Engineer: What surface of the target does this antibody cover?

Analyst: The target is the self-protective colicin-like immunity protein from Paenibacillaceae. The modelled site is mostly helical, with a few loop residues, and mixes acidic side chains with histidines and tyrosines. Every structure and binding outcome here is a computed prediction, and none comes from an assay.

Engineer: The target sequence is: MGERSPKDRLYWLLQLLKNNQINLSVFCDEFHITYDHDLEYDSLTAEEDKLFEELARTASRFSENADDHFMYPNVYTTSEEILKITSNIFNKLNIV

The starting antibody Fv is: VH: QVQLQQSGPRLVRPSQTLSLTCAISGDSINARKTYWSWIRQSPSRGLEWLGRTIVTTKIRNKYAVSVESRITVNPDTSRNQFTLQLNSVTPEDTALYYCARRSLDGNSRGVFDYWGQGTLVTVSS VL: QSALTQPASVSGSPGQSITISCTGTSSDVGLGLSLHWYQQHPDKAPKVLLYEVSKRPSGVSSRFSGSKSGNTASLTISGLQAEDQADYHCQSYSRPLGYVFGGGTKLTVL

Numbering runs sequentially along each chain, without an antibody scheme. What happens with heavy-chain p.Tyr35Met in CDR-H1 and light-chain p.Tyr99Lys in CDR-L3?

Analyst: This candidate is predicted to bind worse than the start, which remains the working design. Both swaps replace aromatic rings with flexible side chains, but neither antibody is placed reliably on the target, so contacts cannot explain the result.

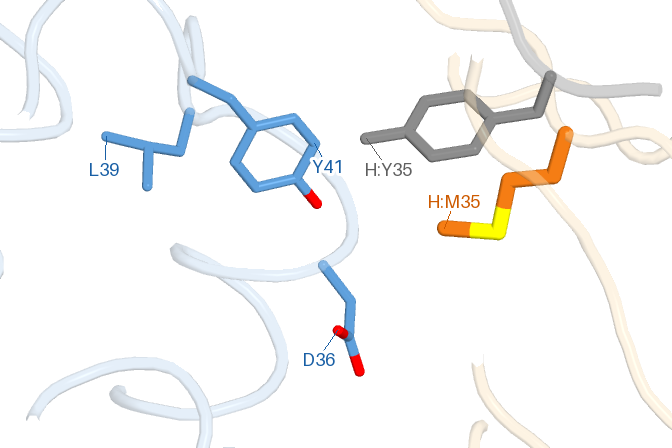
Heavy-chain p.Tyr35Met is shown with target Asp36, Leu39 and Tyr41, with the old side chain gray, the new one orange and target residues blue. Dashes in these pictures mark polar contacts in a single prediction; the description keeps to bonds found in a majority of the models.

Engineer: What about heavy-chain p.Lys33Val in CDR-H1 with heavy-chain p.Leu104Phe in CDR-H3?

Analyst: That makes a poorer predicted binder than the start. One swap removes a positive charge and the other adds aromatic bulk, but the docking is too uncertain to say which matters.

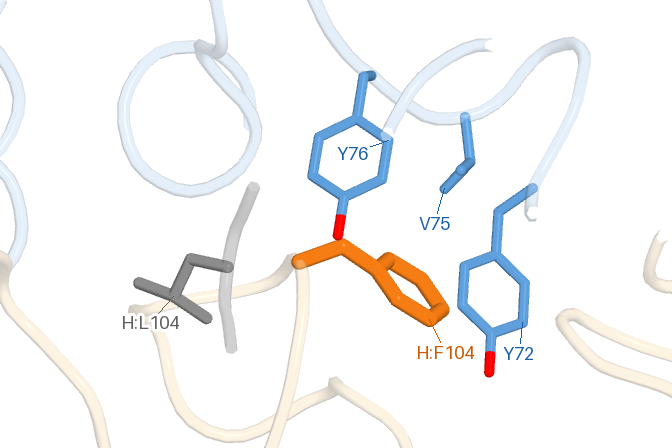
Heavy-chain p.Leu104Phe appears with target Tyr72, Val75 and Tyr76, with the old binder overlaid on the new pose.

Engineer: And heavy-chain p.Ile54Ala in CDR-H2 with light-chain p.Tyr99Gly?

Analyst: The candidate is inferior by the score, so the start stays. Both swaps remove side-chain surface, though there is no dependable pose in which to trace the effect.

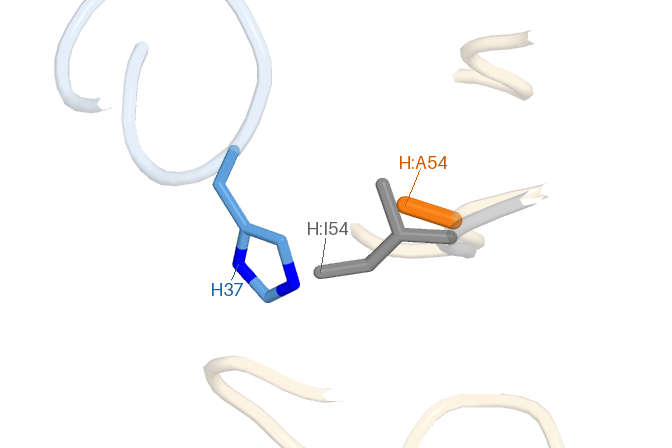
Heavy-chain p.Ile54Ala appears with target His37, with the old binder superimposed on the new pose.

Engineer: How do heavy-chain p.Arg102Val and p.Arg109Gly, both in CDR-H3, fare?

Analyst: This is expected to be a weaker binder than the start. Losing positive charge may be unhelpful against an acidic target, but that is an inference with no trustworthy contacts behind it.

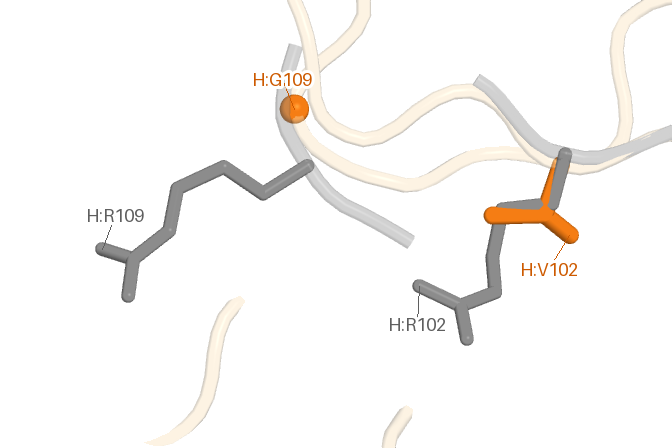
Heavy-chain p.Arg109Gly and p.Arg102Val are shown with the old binder overlaid on the new pose and no target residue near enough to draw.

Engineer: What about heavy-chain p.Arg60Tyr in CDR-H2 together with heavy-chain p.Arg102Tyr?

Analyst: That candidate is also predicted to bind worse. Tyrosine offers bulk and hydrogen bonding without arginine's charge. The antibody's placement remains unresolved, and so does the cause.

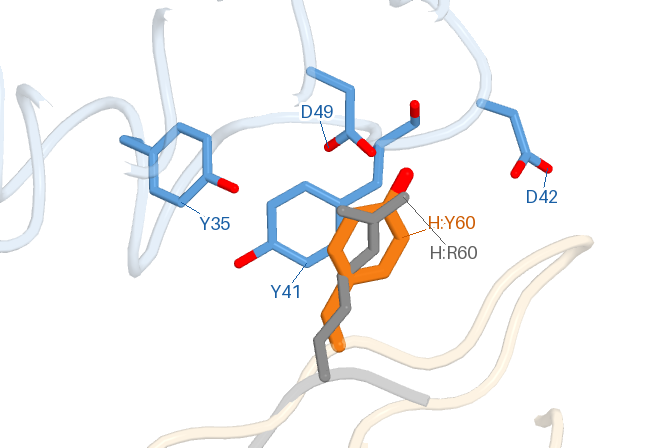
Heavy-chain p.Arg60Tyr is shown with target Tyr35, Tyr41, Asp42 and Asp49.

Engineer: And heavy-chain p.Arg60Ser with heavy-chain p.Arg109Pro?

Analyst: It is a poorer predicted binder, leaving the start as the working design. Positive charge is removed again, and proline restricts the CDR-H3 backbone, but no reliable structure supports either explanation.

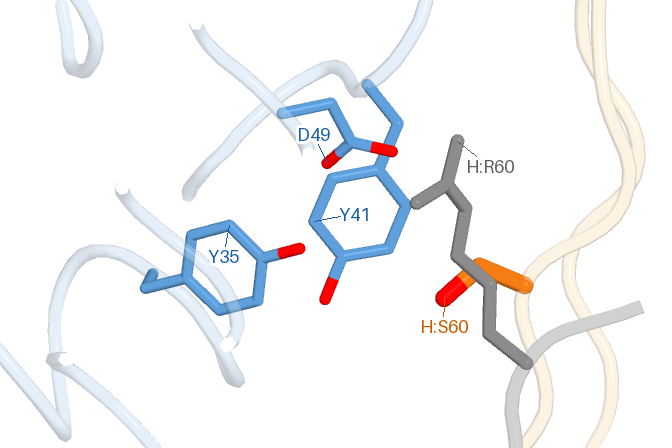
Heavy-chain p.Arg60Ser is shown with target Tyr35, Tyr41 and Asp49.

Engineer: What comes of heavy-chain p.Gly110Asn in CDR-H3 and light-chain p.Ser34Tyr in CDR-L1?

Analyst: This candidate is predicted to bind better and becomes the working design. The earlier contacts are unknown, but there is now a credible pose. Heavy-chain Asn110 rests against target His37, while light-chain Tyr34 lies against target Ile33, His37 and Asp38 and hydrogen-bonds to that aspartate. The larger side chains plausibly help seat both loops on one patch, although their contributions cannot be separated.

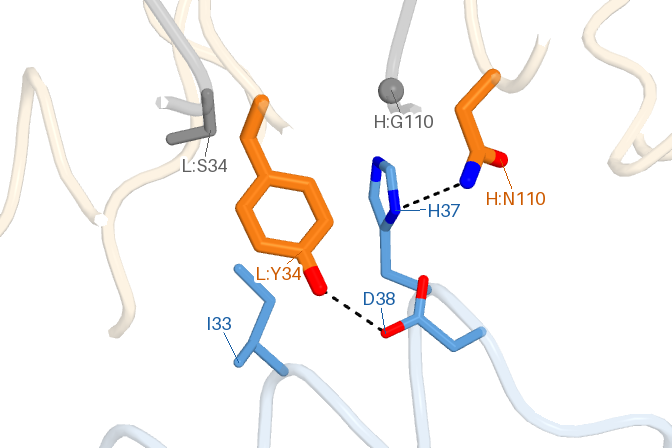
Light-chain p.Ser34Tyr and heavy-chain p.Gly110Asn are shown with target Ile33, His37 and Asp38.

Engineer: How about heavy-chain p.Tyr35Phe in CDR-H1 with light-chain p.Leu33Lys in CDR-L1?

Analyst: The result is a far better predicted binder, and both swaps carry forward. Heavy-chain Phe35 packs against target Tyr41, as the tyrosine does. Light-chain Leu33 has no persistent contact, whereas lysine forms salt bridges with target Glu3 and Asp38.

Elsewhere, heavy-chain Arg52 gains a hydrogen bond to the backbone of target Asp36, while heavy-chain Lys58 and Lys62 lose salt bridges to target Asp49 and Asp36, respectively. The new lysine's charge pairing is a likely contributor, but neither swap is tested alone.

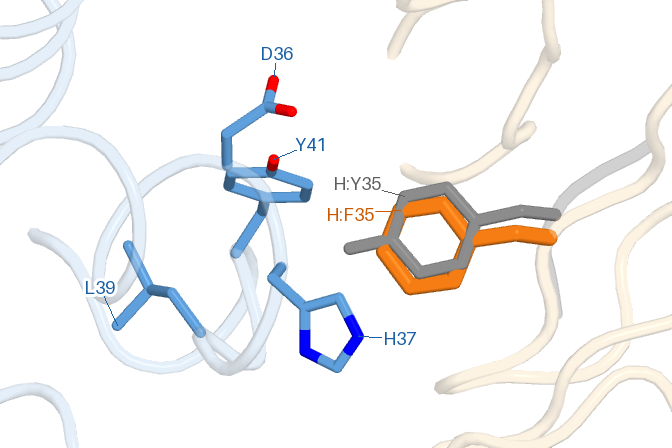
Heavy-chain p.Tyr35Phe is shown with target Asp36, His37, Leu39 and Tyr41.

Engineer: What do heavy-chain p.Arg32Lys in CDR-H1 and light-chain p.Tyr34Phe do?

Analyst: They give a candidate that is inferior by the score, so neither is kept. Heavy-chain Arg32 forms salt bridges with target Glu40 and Asp42, but the shorter lysine holds no steady contact. Light-chain Phe34 still meets target Ile33 and His37, yet without the hydroxyl it loses target Asp38. Among other shifts, heavy-chain Asn110 stops packing against target His37. Even conservative swaps can remove polar contacts, which may explain the decline.

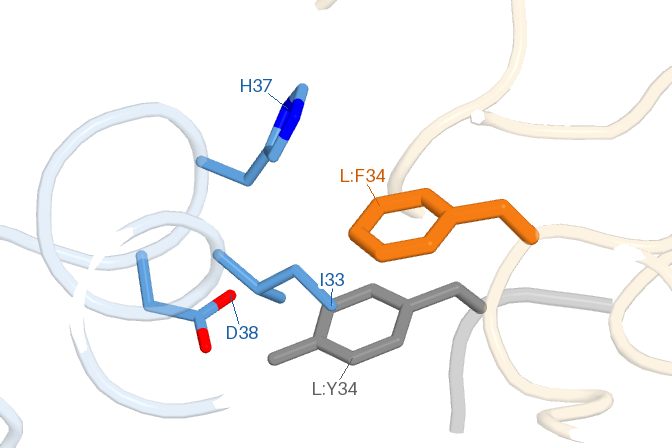
Light-chain p.Tyr34Phe is shown with target Ile33, His37 and Asp38.

Engineer: And heavy-chain p.Arg32Ser with light-chain p.Gly98Ser in CDR-L3?

Analyst: This is expected to be a stronger binder, and both swaps join the working design. Heavy-chain Ser32 trades arginine's salt bridges for a hydrogen bond to target Asp42. Light-chain position 98 has no lasting contact before or after.

Meanwhile, heavy-chain Thr56 gains packing against target Tyr41, heavy-chain Lys58 pairs with target Glu53, and heavy-chain Asn110 hydrogen-bonds to target Asp38. Heavy-chain Arg52 loses its bond to the target backbone. The benefit may come from this wider resettling.

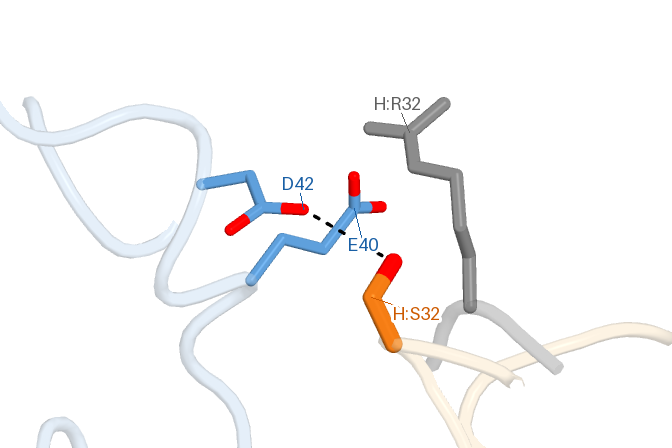
Heavy-chain p.Arg32Ser is shown with target Glu40 and Asp42.

Engineer: What about light-chain p.Ser27Asn in CDR-L1 and light-chain p.Pro96Val in CDR-L3?

Analyst: Predicted binding is about the same, and the working design stays. Light-chain Ser27 hydrogen-bonds to target Asp29, which asparagine only brushes. Light-chain Pro96 grazes target Ser60 and Arg61, and valine grazes just the serine. Heavy-chain Arg52 also loses its hydrogen bond to target Tyr41. The interface seems to tolerate these changes, at least together.

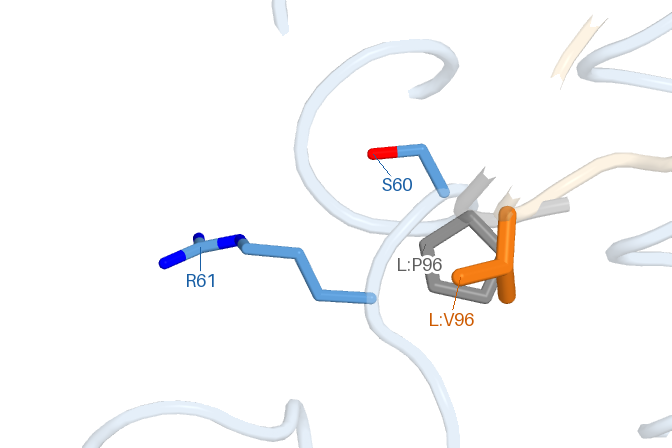
Light-chain p.Pro96Val is shown with target Ser60 and Arg61.

Engineer: How does the candidate with heavy-chain p.Ser32Phe and p.Arg102Gln compare?

Analyst: It is predicted to bind far worse and is set aside. Heavy-chain Phe32 loses serine's hydrogen bond to target Asp42. Heavy-chain Arg102 lies against target His37 and hydrogen-bonds to its backbone, whereas glutamine has no steady partner.

Heavy-chain Lys33 and Phe35 also let go of target Glu40 and Tyr41, respectively, while heavy-chain Tyr63 and Val65 pick up target Arg61. That suggests a shifted antibody, and either swap could be responsible.

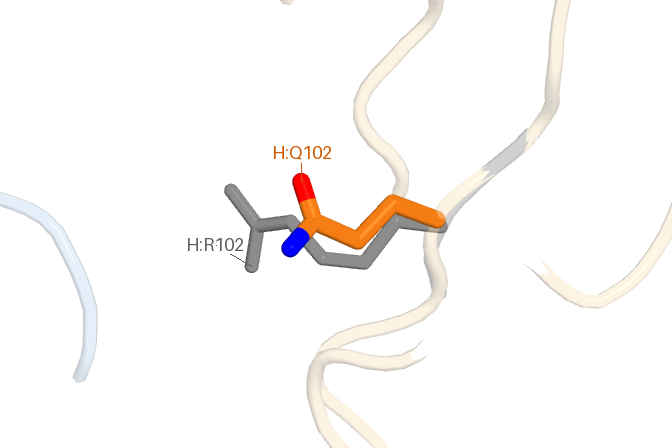
Heavy-chain p.Arg102Gln is shown with the old binder superimposed on the new pose and no target residue close enough to draw.

Engineer: What happens with heavy-chain p.Arg102Tyr and, in CDR-L3, light-chain p.Tyr93Trp?

Analyst: This is a much poorer predicted binder, so neither swap stays. Heavy-chain Tyr102 hydrogen-bonds to target His37 but lacks arginine's packing and backbone bond. Light-chain Tyr93 fits against target His32, Ile33, Asp36 and His37, hydrogen-bonding to target His32 and Asp36. Tryptophan keeps only the packing against target His32, perhaps because it is bulkier and has no hydroxyl. Heavy-chain Ser32, Arg52 and Lys62 lose hydrogen bonds too, so the disruption extends beyond the swapped pair.

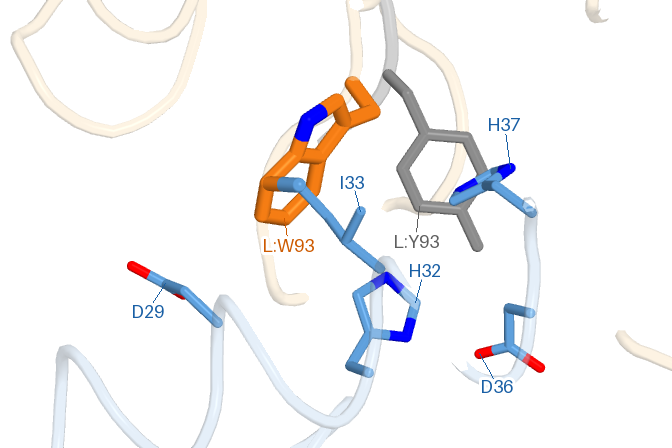
Light-chain p.Tyr93Trp is shown with target Asp29, His32, Ile33, Asp36 and His37.

Engineer: And heavy-chain p.Arg60Ile with light-chain p.Leu31Val in CDR-L1?

Analyst: By the score, it is inferior to the working design, which stands. Heavy-chain Ile60 preserves arginine's packing against target Tyr41 but cannot form its salt bridge with target Asp49. Light-chain Val31 loses leucine's glancing contact with target Glu30 and Ile33. Heavy-chain Thr56 and Lys58 also lose their respective contacts with target Tyr41 and Glu53. Reduced charge pairing is a plausible cause.

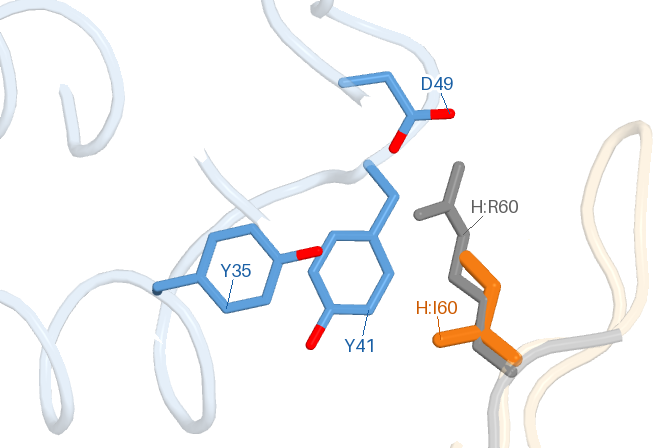
Heavy-chain p.Arg60Ile is shown with target Tyr35, Tyr41 and Asp49.

Engineer: What about heavy-chain p.Arg60Leu with light-chain p.Lys33Leu?

Analyst: That is expected to be a far weaker binder and is not kept. Heavy-chain Leu60 retains packing against target Tyr41 but loses the salt bridge to target Asp49, and light-chain Leu33 gives up lysine's bridge to target Asp38. Heavy-chain Lys58 again loses target Glu53, and heavy-chain Asp105 comes close to the like charge of target Glu40. The steeper drop than in the previous candidate suggests that light-chain Lys33 matters, though the other swaps differ too.

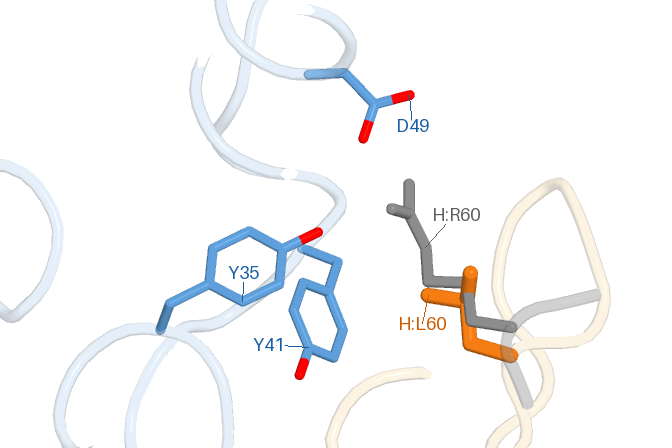
Heavy-chain p.Arg60Leu is shown with target Tyr35, Tyr41 and Asp49.

Engineer: Which design comes out best overall?

Analyst: The working design, carrying heavy-chain p.Arg32Ser, p.Tyr35Phe and p.Gly110Asn and light-chain p.Leu33Lys, p.Ser34Tyr and p.Gly98Ser. It is predicted to bind far better than the start, with moderate confidence in the modelled interface.

Its sequence is: VH: QVQLQQSGPRLVRPSQTLSLTCAISGDSINASKTFWSWIRQSPSRGLEWLGRTIVTTKIRNKYAVSVESRITVNPDTSRNQFTLQLNSVTPEDTALYYCARRSLDGNSRNVFDYWGQGTLVTVSS VL: QSALTQPASVSGSPGQSITISCTGTSSDVGLGKYLHWYQQHPDKAPKVLLYEVSKRPSGVSSRFSGSKSGNTASLTISGLQAEDQADYHCQSYSRPLSYVFGGGTKLTVL

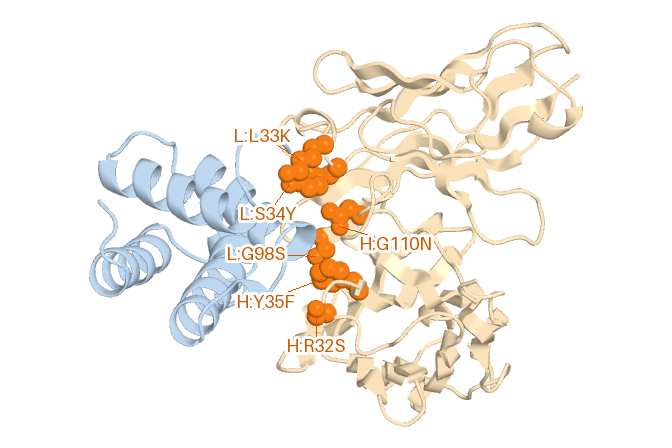
The whole final complex shows the target in pale blue and the binder in pale orange, with side chains that differ from the start as orange spheres.

Engineer: So what does this target want from a binder?

Analyst: The predictions favor aromatic and hydrogen-bonding side chains around target His37. Light-chain Tyr34 and Tyr93 and heavy-chain Arg102 and Asn110 each combine packing with polar bonds there. Target Tyr41 is another packing center, met by heavy-chain Phe35, Ile54, Thr56 and Arg60.

They also favor positive charges that reach the target's acids. Heavy-chain Lys33 pairs with target Glu40, heavy-chain Arg52 and Lys62 with target Asp36, heavy-chain Lys58 with target Glu53, and heavy-chain Arg60 with target Asp49. Light-chain Lys33 and Arg95 pair with target Asp38 and Asp29, respectively. Charge is not needed everywhere, since a small, polar serine serves at heavy-chain position 32.

Because the swaps come in pairs, single-position lessons remain inferences. Still, the predictions argue against removing the charge at heavy-chain positions 60 and 102 or light-chain position 33, placing phenylalanine at heavy-chain position 32, or exchanging light-chain Tyr34 and Tyr93 for rings that lack the hydroxyl.